# Minibinder against peptidyl-tRNA hydrolase: interface notes

## The target and its site

The target was peptidyl-tRNA hydrolase, an enzyme that releases tRNA from stalled peptidyl-tRNA; the sequence used may be one domain of it. The binder was a helical minibinder. Every structure and every binding effect described here was computed, and none was measured in a laboratory.

Target sequence: MCTEARRYVYILVRKDLELKDIIVQTAHASYESAKEFKNNADRTSIIVLEVKDLYKLNDAKSYLNSNGINWTVYTEKSLGFGETAISTEALNNEQRKIMRKFQLLKV

Starting design: SYMDDIDAAFDELEALAESDGDDSEEKFQAALQRLAQIVQQMIAQMGEEKAETLHNFAVSMMSSLKQKMKKKDKKGLKNLLKNFRETMRDFD

Folding the sequences together gives this model.
């Protein structure tokens, strides 16, 4: 390959958490993506999106499945939050278009 | 709680996903059908919003699992099965 194209990992984090928890859960979800999909940190950007709650998080899983995007979930067992965030495999520019329906995280 | 039945179904699916037998795909499809029956029983006990979310999720996951089984994608199968099982706990 002549030049490695930049890839994008999308994190969808529940917004019904306190900001301090959103930050930590987002970090965990990013780590899970890197572990599961062996992301190249030098050529991977991270985009953080929000979903309202757990049910919207699960709706997002269905949407990603329907669009053929691999994902993984982070579950926060030690704090009792349950599932807090999902993260995608590293996406190319074409795949990024399907992520446009989601809102960027606003704090 | 349906989680004992669900866990048993996923144990079977995970074992079949690792299997190299000639009829592994056929057995996997049969195990998926058994999981689908358990999910339908869960849906019948739920309120409308929860039921719709679970239905859409399960249909999409089963479709994805079938595709990965056809492609012999063992790592993808293991990831999807893990995520499917974990998500089912949200609906118990």
């Amino acid at each position: 390959m002549c030049t490695e194209a930049r890839r994008y990992v999308y994190i969808l984090v529940r917004k019904d958490l306190e900001l301090k928890d959103i930050i930590v859960q987002t970090a965990h979800a990013s780590y899970e993506s890197a572990k599961e999909f062996k992301n190249n940190a030098d050529r991977t950007s991270i985009i953080v999106l929000e979903v309202k709650d757990l049910y919207k998080l699960n709706d997002a899983k269905s949407y990603l499945n329907s669009n053929g995007i691999n994902w993984t979930v982070y579950t926060e067992k030690s704090l009792g939050f349950g599932e807090t965030a999902i993260s995608t495999e590293a996406l190319n520019n074409e795949q990024r278009k399907i992520m446009r329906k989601f809102q960027l995280l606003k704090v | 709680s349906y989680m004992d039945d669900i866990d048993a179904a996923f144990d079977e699916l995970e074992a079949l996903a690792e299997s190299d037998g000639d009829d592994s795909e056929e057995k996997f499809q049969a195990a998926l059908q058994r999981l689908a029956q358990i999910v339908q029983q869960m849906i019948a006990q739920m309120g409308e919003e929860k039921a719709e979310t679970l239905h859409n999720f399960a249909v999409s996951m089963m479709s994805s699992l079938k595709q990965k089984m056809k492609k012999k994608d063992k790592k993808g199968l293991k990831n999807l099965l893990k995520n499917f099982r974990e998500t089912m706990r949200d609906f118990d």

The site combined helical residues of the target (Glu36, Phe37 and a stretch from Tyr55 to Ser66), the loop residue Asn70, and strand residues Trp71, Thr72, Val73, Thr75 and Glu83. It therefore offered aromatic surface, polar side chains, exposed backbone and charges of both signs.

The binder met it with helices 3 and 4. On helix 3, Lys50 and Thr53 lay against target Tyr55, Phe57 against Lys61 and Trp71, and Ser60 beside Asn65, while Lys68 hydrogen-bonded to Asn70. On helix 4, Asn79 and Asn83 reached the backbone of Trp71, Thr87 met Lys61, and Phe91 sat on Asn58.

Each trial below started from the incumbent, the best design up to that point, and was compared with it.

## The Trp71 strand and its neighbors

Trial 1 was Met61→Ser, on binder helix 3. Met61 had rested its long, oily side chain on target Trp71. The mutation was predicted to improve binding by a large margin, and it became part of the incumbent. Ser61 gave up the Trp71 contact and hydrogen-bonded to target Asn65. Nearby, Ser64 gained a hydrogen bond to the backbone of Asn65, Asn79 touched Phe37, and Asn83 hydrogen-bonded to Thr72. A small polar side chain probably suited polar Asn65 better than methionine did.

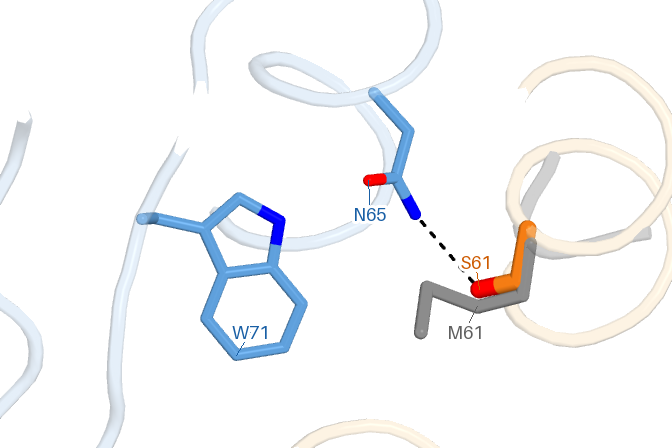
Trial 1, binder Met61→Ser, with target residues Asn65 and Trp71 in blue, the old side chain in gray and the new one in orange. Dashes in these pictures mark polar contacts in a single prediction; some don't hold up in repeat predictions, and the text doesn't count them.

Trial 2 combined Thr53→Ser + Asn83→Ser. Thr53, on helix 3, had only light contact with target Tyr55, Asn58 and Asp59. Asn83, on helix 4, hydrogen-bonded through its side chain to the backbone of Trp71 and Val73 and to Thr72, and also lay against Trp71 and Thr72. The pair was predicted to bind much more weakly, so the incumbent stood. Ser53 gained a hydrogen bond to Asp59, but Ser83 kept only its packing against Trp71. Contacts from Ser64 to Asn65, Asn79 to Phe37 and Lys82 to Glu36 also disappeared. The shorter serine at 83 probably could not replace asparagine's hydrogen bonds, though the trial did not separate the two mutations.

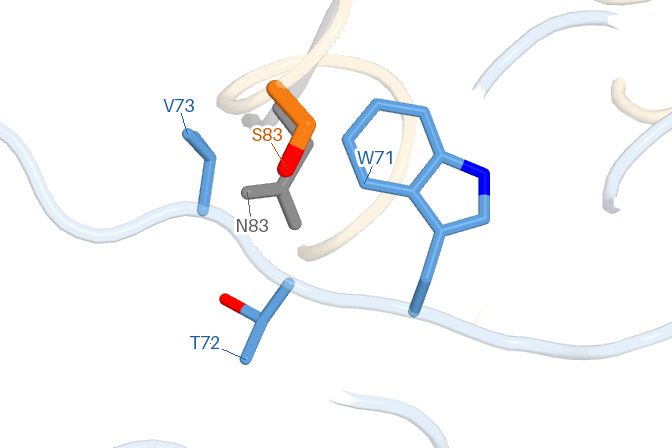
The Asn83→Ser part of trial 2, with target residues Trp71, Thr72 and Val73.

Trial 3 was Glu86→Ile, on helix 4. Glu86 had lain against target Val73 and hydrogen-bonded to Thr75, but its negative charge sat close to that of target Glu83. Predicted affinity increased clearly, and Ile86 joined the incumbent. Isoleucine kept the contact with Val73 and gave up the hydrogen bond to Thr75. Asn79 gained a hydrogen bond to Glu36, while Ser64 lost its bond to the Asn65 backbone. The likely gain was an uncharged, hydrophobic side chain against Val73 in place of a negative charge near Glu83.

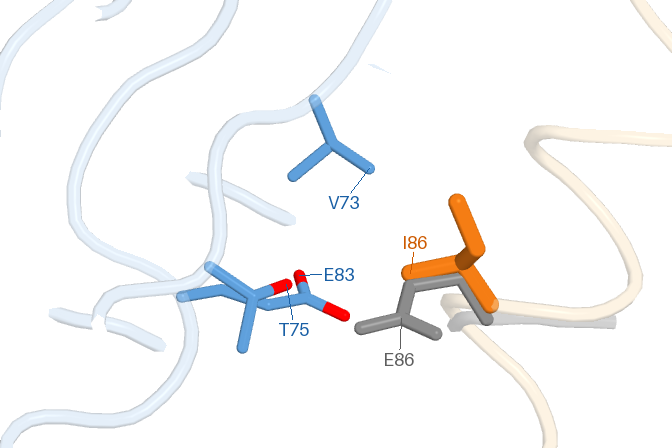
Trial 3, binder Glu86→Ile, with target residues Val73, Thr75 and Glu83.

## The middle of helix 3 and the end of helix 4

Trial 4 combined Phe57→Tyr + Phe91→His. Phe57 packed against target Lys61 and Trp71, and its backbone hydrogen-bonded to Ser62. Phe91, near the end of helix 4, covered Asn58. Together the mutations were expected to hurt binding badly, and neither was kept. The modelled complex was too uncertain for new contacts to be read, so this trial could not show which mutation mattered or why.

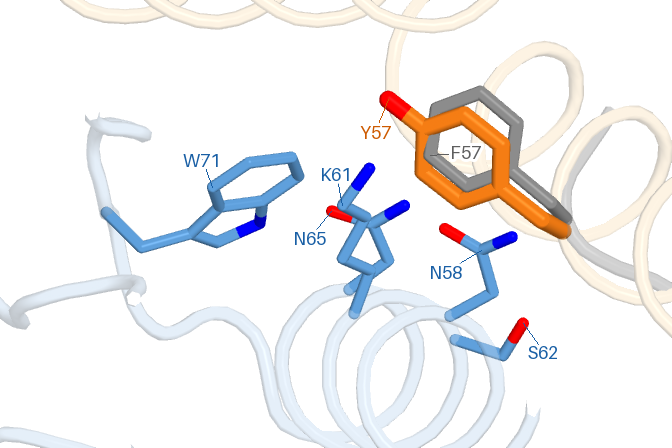
The Phe57→Tyr part of trial 4, with target residues Asn58, Lys61, Ser62, Asn65 and Trp71.

Trial 5 was Ser60→Leu, on helix 3. Ser60 had fitted against target Ser62 and hydrogen-bonded to Asn65. The leucine variant was predicted to bind far worse, and serine stayed. Leu60 packed against Ser62 and Ser66 but had no hydrogen bond to Asn65; Asn79 also lost its packing on Glu36. A plausible reason is that leucine's side chain cannot hydrogen-bond, which left Asn65 without its polar partner here.

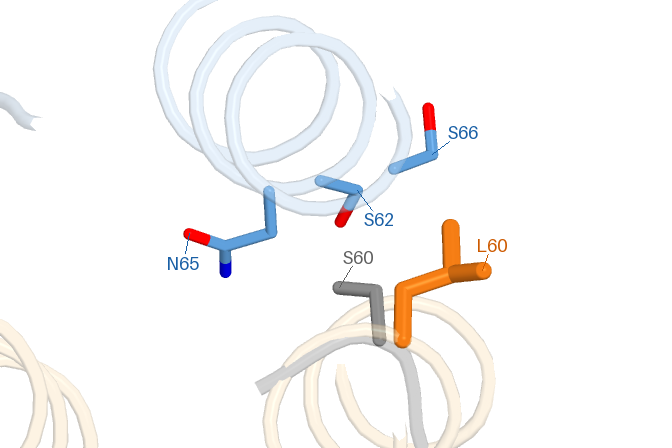
Trial 5, binder Ser60→Leu, with target residues Ser62, Asn65 and Ser66.

Trial 6 combined Ser61→Asp + Phe91→Arg. Ser61 was the residue introduced in trial 1, hydrogen-bonded to target Asn65; Phe91 still lay on Asn58. Predicted affinity decreased sharply, and the incumbent was unchanged. No trustworthy arrangement emerged for either new side chain. Both mutations placed a charge where a neutral residue had been, which may have been costly, but their separate effects remained unknown.

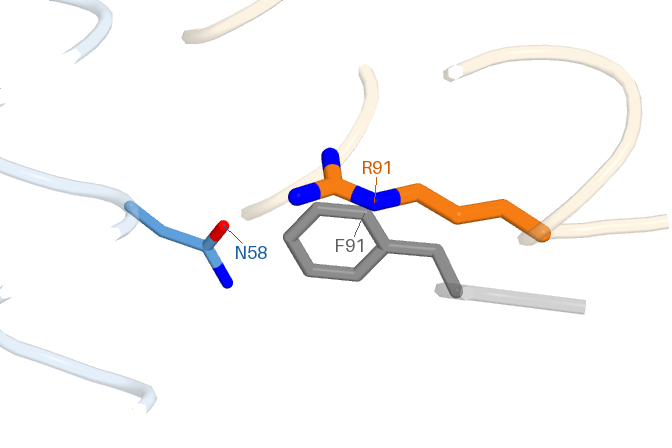
The Phe91→Arg part of trial 6, with target residue Asn58.

## Helix 2, Val73 and the outer face of helix 3

Trial 7 was Gln37→Ala, on helix 2. Gln37 had no lasting contact with the target. Predicted binding was essentially unchanged, and the incumbent kept glutamine. Ala37 made no lasting contact either, which fits a position outside the interface.

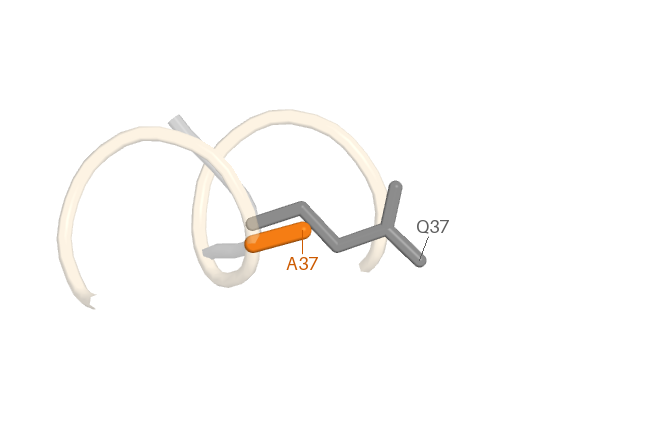
Trial 7, binder Gln37→Ala, with no target residue close enough to be drawn.

Trial 8 was Ile86→Met, at the helix 4 position changed in trial 3. Ile86 packed against target Val73. Methionine was predicted to impair binding severely, so isoleucine remained. Met86 still packed against Val73; elsewhere Asp90 gained contact with Leu54, and Glu49 lost contact with Tyr55. Both side chains are uncharged and hydrophobic, so those traits alone could not explain the drop. Methionine's longer, unbranched shape may have fitted less well, but the contacts did not settle it.

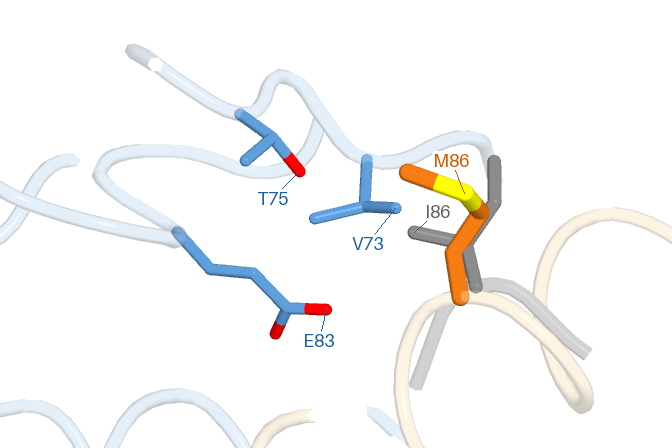
Trial 8, binder Ile86→Met, with target residues Val73, Thr75 and Glu83.

Trial 9 was Phe57→Tyr on its own. As before, Phe57 packed against target Lys61 and Trp71 while its backbone hydrogen-bonded to Ser62. This single mutation was also predicted to bind much more weakly, and phenylalanine was retained. Tyr57 preserved all of those contacts, but Glu49 lost Tyr55, and Asn83 lost both its packing on Thr72 and its hydrogen bond to it. The added hydroxyl, the only chemical difference, was probably poorly accommodated. The result showed that this mutation alone was harmful in the predictions, while leaving the share of Phe91→His in trial 4 open.

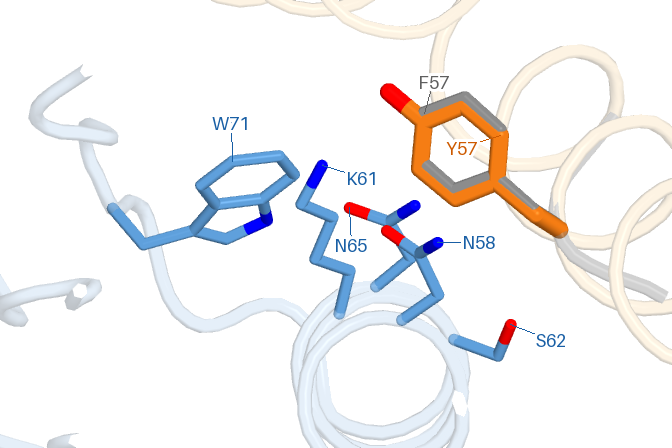
Trial 9, binder Phe57→Tyr, with target residues Asn58, Lys61, Ser62, Asn65 and Trp71.

Trial 10 was Ser63→Ala, on helix 3. Ser63 made no steady contact with the target, unlike its neighbors Ser60, Ser61 and Ser64. The computed effect was negligible, and serine stayed in the incumbent. Ala63 was equally remote from the target, so losing a hydroxyl there had no visible cost at the interface.

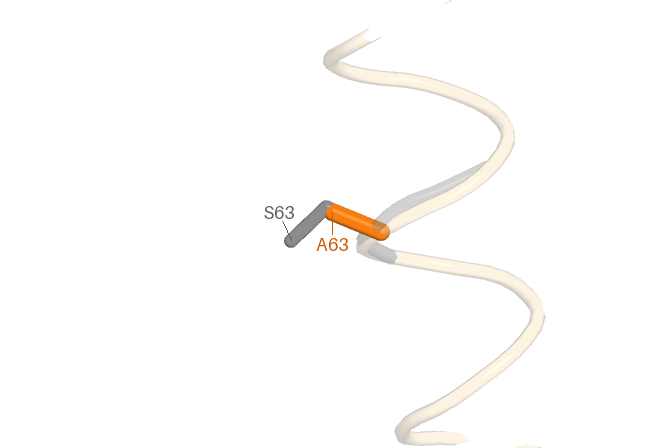
Trial 10, binder Ser63→Ala, with no target residue close enough to be drawn.

## Lys61, Asn70 and the far end of helix 3

Trial 11 was Thr87→Arg, on helix 4. Thr87 had packed against target Lys61 and hydrogen-bonded to it. Arginine was expected to hurt binding strongly, and threonine was kept. The binder settled in a different pose, in which Arg87 had no lasting target contact. Arginine and Lys61 are both positively charged, so repulsion may have contributed, although the shifted pose made the cause hard to isolate.

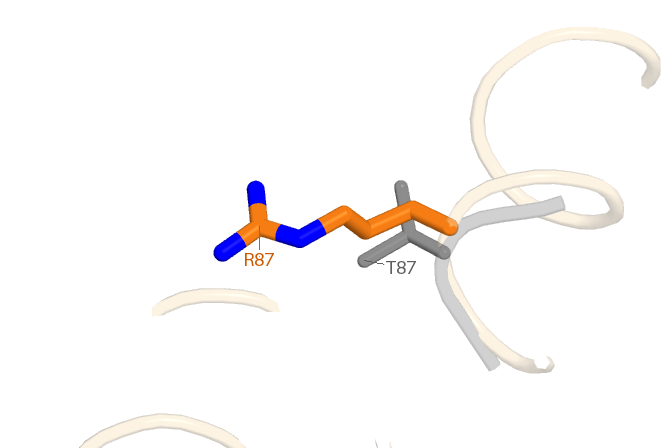
Trial 11, binder Thr87→Arg, with the old binder laid onto the new pose and no target residue close enough to be drawn.

Trial 12 was Lys68→Glu, toward the end of helix 3. Lys68 had hydrogen-bonded to target Asn70. The mutation was predicted to make binding much worse, and lysine stayed. The new placement could not be modelled with confidence. The charge was reversed, but Asn70 is neutral and could in principle hydrogen-bond with either side chain, so the known contact did not explain the size of the loss.

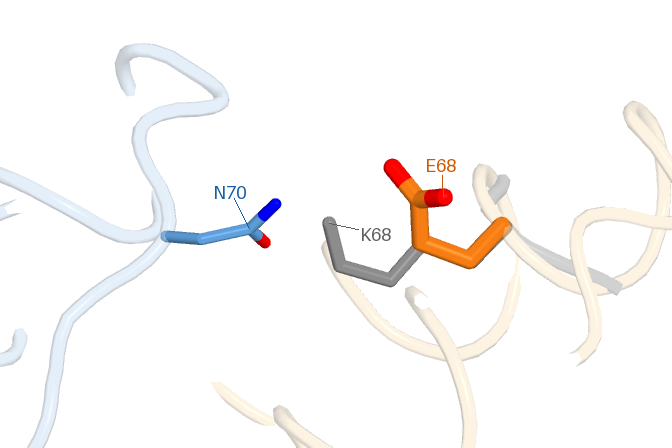
Trial 12, binder Lys68→Glu, with the variant laid onto the earlier design's pose and target residue Asn70.

Trial 13 was Lys71→Ala, one helical turn beyond Lys68. Lys71 had no stable contact with the target. Predicted affinity barely moved, and lysine remained. Ala71 touched nothing on the target either, so this lysine, unlike Lys68, appeared dispensable for binding.

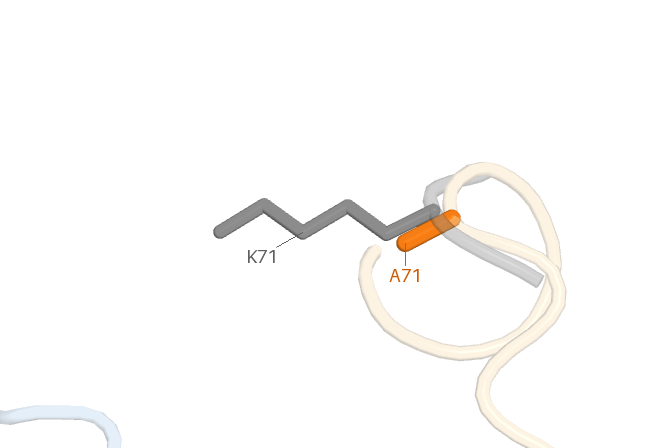
Trial 13, binder Lys71→Ala, with no target residue close enough to be drawn.

## Asn83 and the Tyr55 patch

Trial 14 was Asn83→Phe, on helix 4. Asn83 hydrogen-bonded to the backbone of target Trp71 and Val73 and to Thr72, and packed against all three residues. Phenylalanine was predicted to weaken binding greatly, and asparagine was retained. No reliable pose was available for Phe83. Its side chain is larger and cannot hydrogen-bond, so it probably could not take over asparagine's polar role.

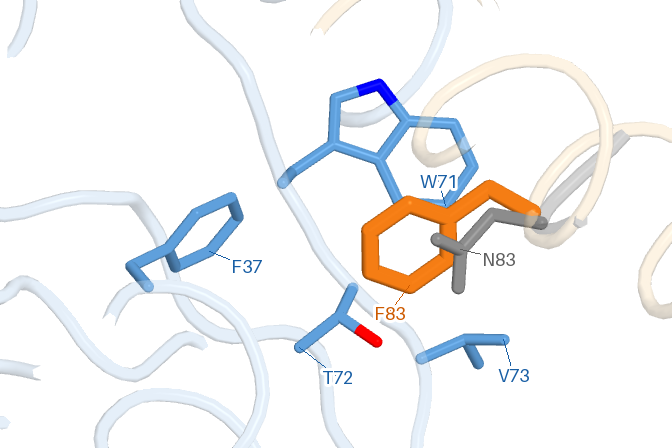
Trial 14, binder Asn83→Phe, with the variant laid onto the earlier design's pose and target residues Phe37, Trp71, Thr72 and Val73.

Trial 15 combined Glu49→Tyr + Thr53→Val, one turn apart on helix 3. Both old residues had packed against target Tyr55. The pair was predicted to bind more tightly, by a clear margin, and both mutations entered the incumbent. Tyr49 and Val53 each still packed against Tyr55. Replacing a charged and a polar residue with an aromatic and a hydrophobic one probably suited that aromatic surface, but the trial did not divide the credit.

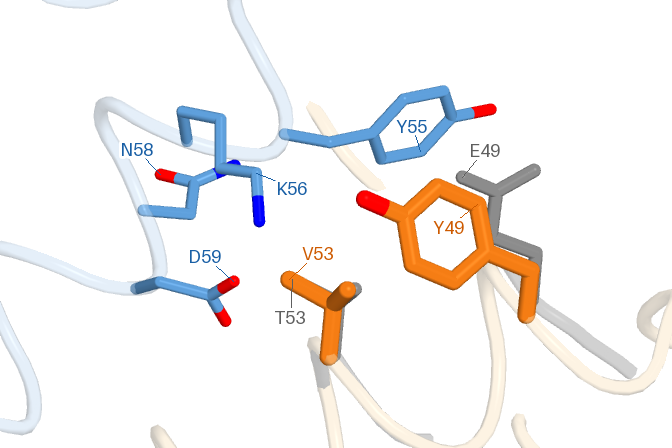
Trial 15, binder Glu49→Tyr + Thr53→Val, with target residues Tyr55, Lys56, Asn58 and Asp59.

Trial 16 combined Tyr49→Glu + Lys68→Arg. Tyr49 packed against target Tyr55, and Lys68 hydrogen-bonded to Asn70. Together they were predicted to bind far more weakly, and the incumbent stood. Glu49 still touched Tyr55, Arg68 kept the hydrogen bond to Asn70, and Val53 gained contact with Asn58. Losing an aromatic partner for Tyr55 may have mattered, but the surviving contacts did not explain so large a drop, and the two effects were not separated.

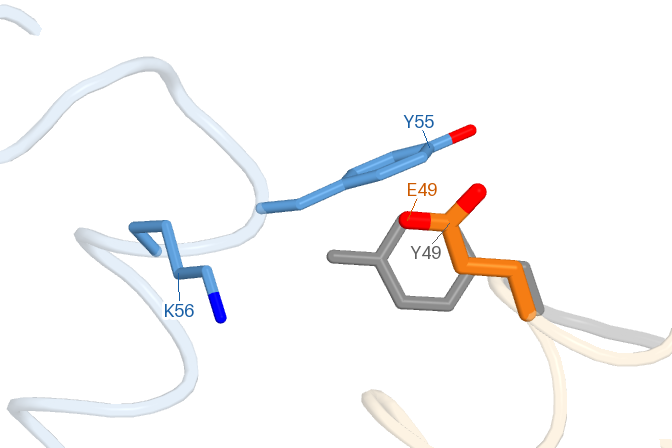
The Tyr49→Glu part of trial 16, with target residues Tyr55 and Lys56.

## The resulting complex

The best design was the incumbent from trial 15, carrying Met61→Ser, Glu86→Ile and Glu49→Tyr + Thr53→Val. It was predicted to bind far better than the starting design.

Final design: SYMDDIDAAFDELEALAESDGDDSEEKFQAALQRLAQIVQQMIAQMGEYKAEVLHNFAVSSMSSLKQKMKKKDKKGLKNLLKNFRITMRDFD

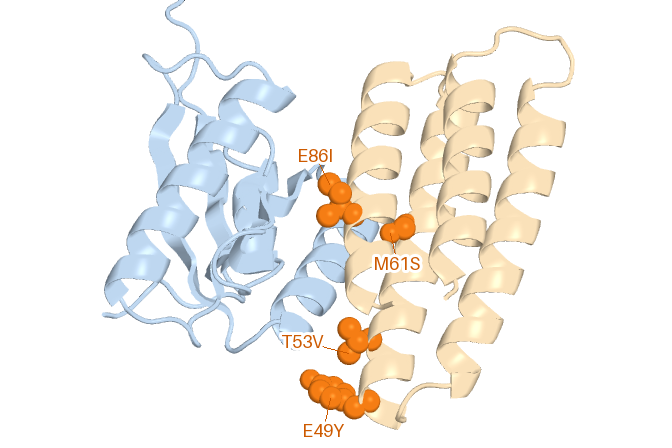
The whole final complex, with the target in pale blue, the binder in pale orange and the side chains that differ from the start as orange spheres.

## What this target wants from a binder

The predictions favored a two-helix interface with a specific chemistry at each patch. Around target Asn65, they favored small polar residues: Ser60 was clearly preferred to leucine, and Ser61 to methionine. Aspartate at 61 failed only alongside a change at 91, so its own effect stayed uncertain.

At the Trp71 strand, asparagine at 83 was the favored choice, with hydrogen bonds to the target's backbone and Thr72. Phenylalanine there was predicted to be harmful; serine was tested only in a losing pair. Phe57 was best left as phenylalanine, since even one added hydroxyl was costly. Beside Val73, position 86 favored isoleucine over both glutamate and methionine, so shape seemed to matter as well as hydrophobicity.

Facing Tyr55, the predictions favored tyrosine at 49 together with valine at 53, without showing how much each contributed. Near Lys61, they favored threonine at 87 and warned against arginine. Near Asn70, they favored lysine at 68 over glutamate, while arginine was never judged alone. Phe91 covered Asn58 in the best design, but its replacements were tried only in pairs.

Gln37, Ser63 and Lys71 lay outside the contacts and tolerated alanine with little predicted change. The main things to avoid were losing polar partners for Asn65 and the Trp71 strand, placing positive charge against Lys61, and assuming that a similar side chain, or a preserved contact, would preserve predicted affinity.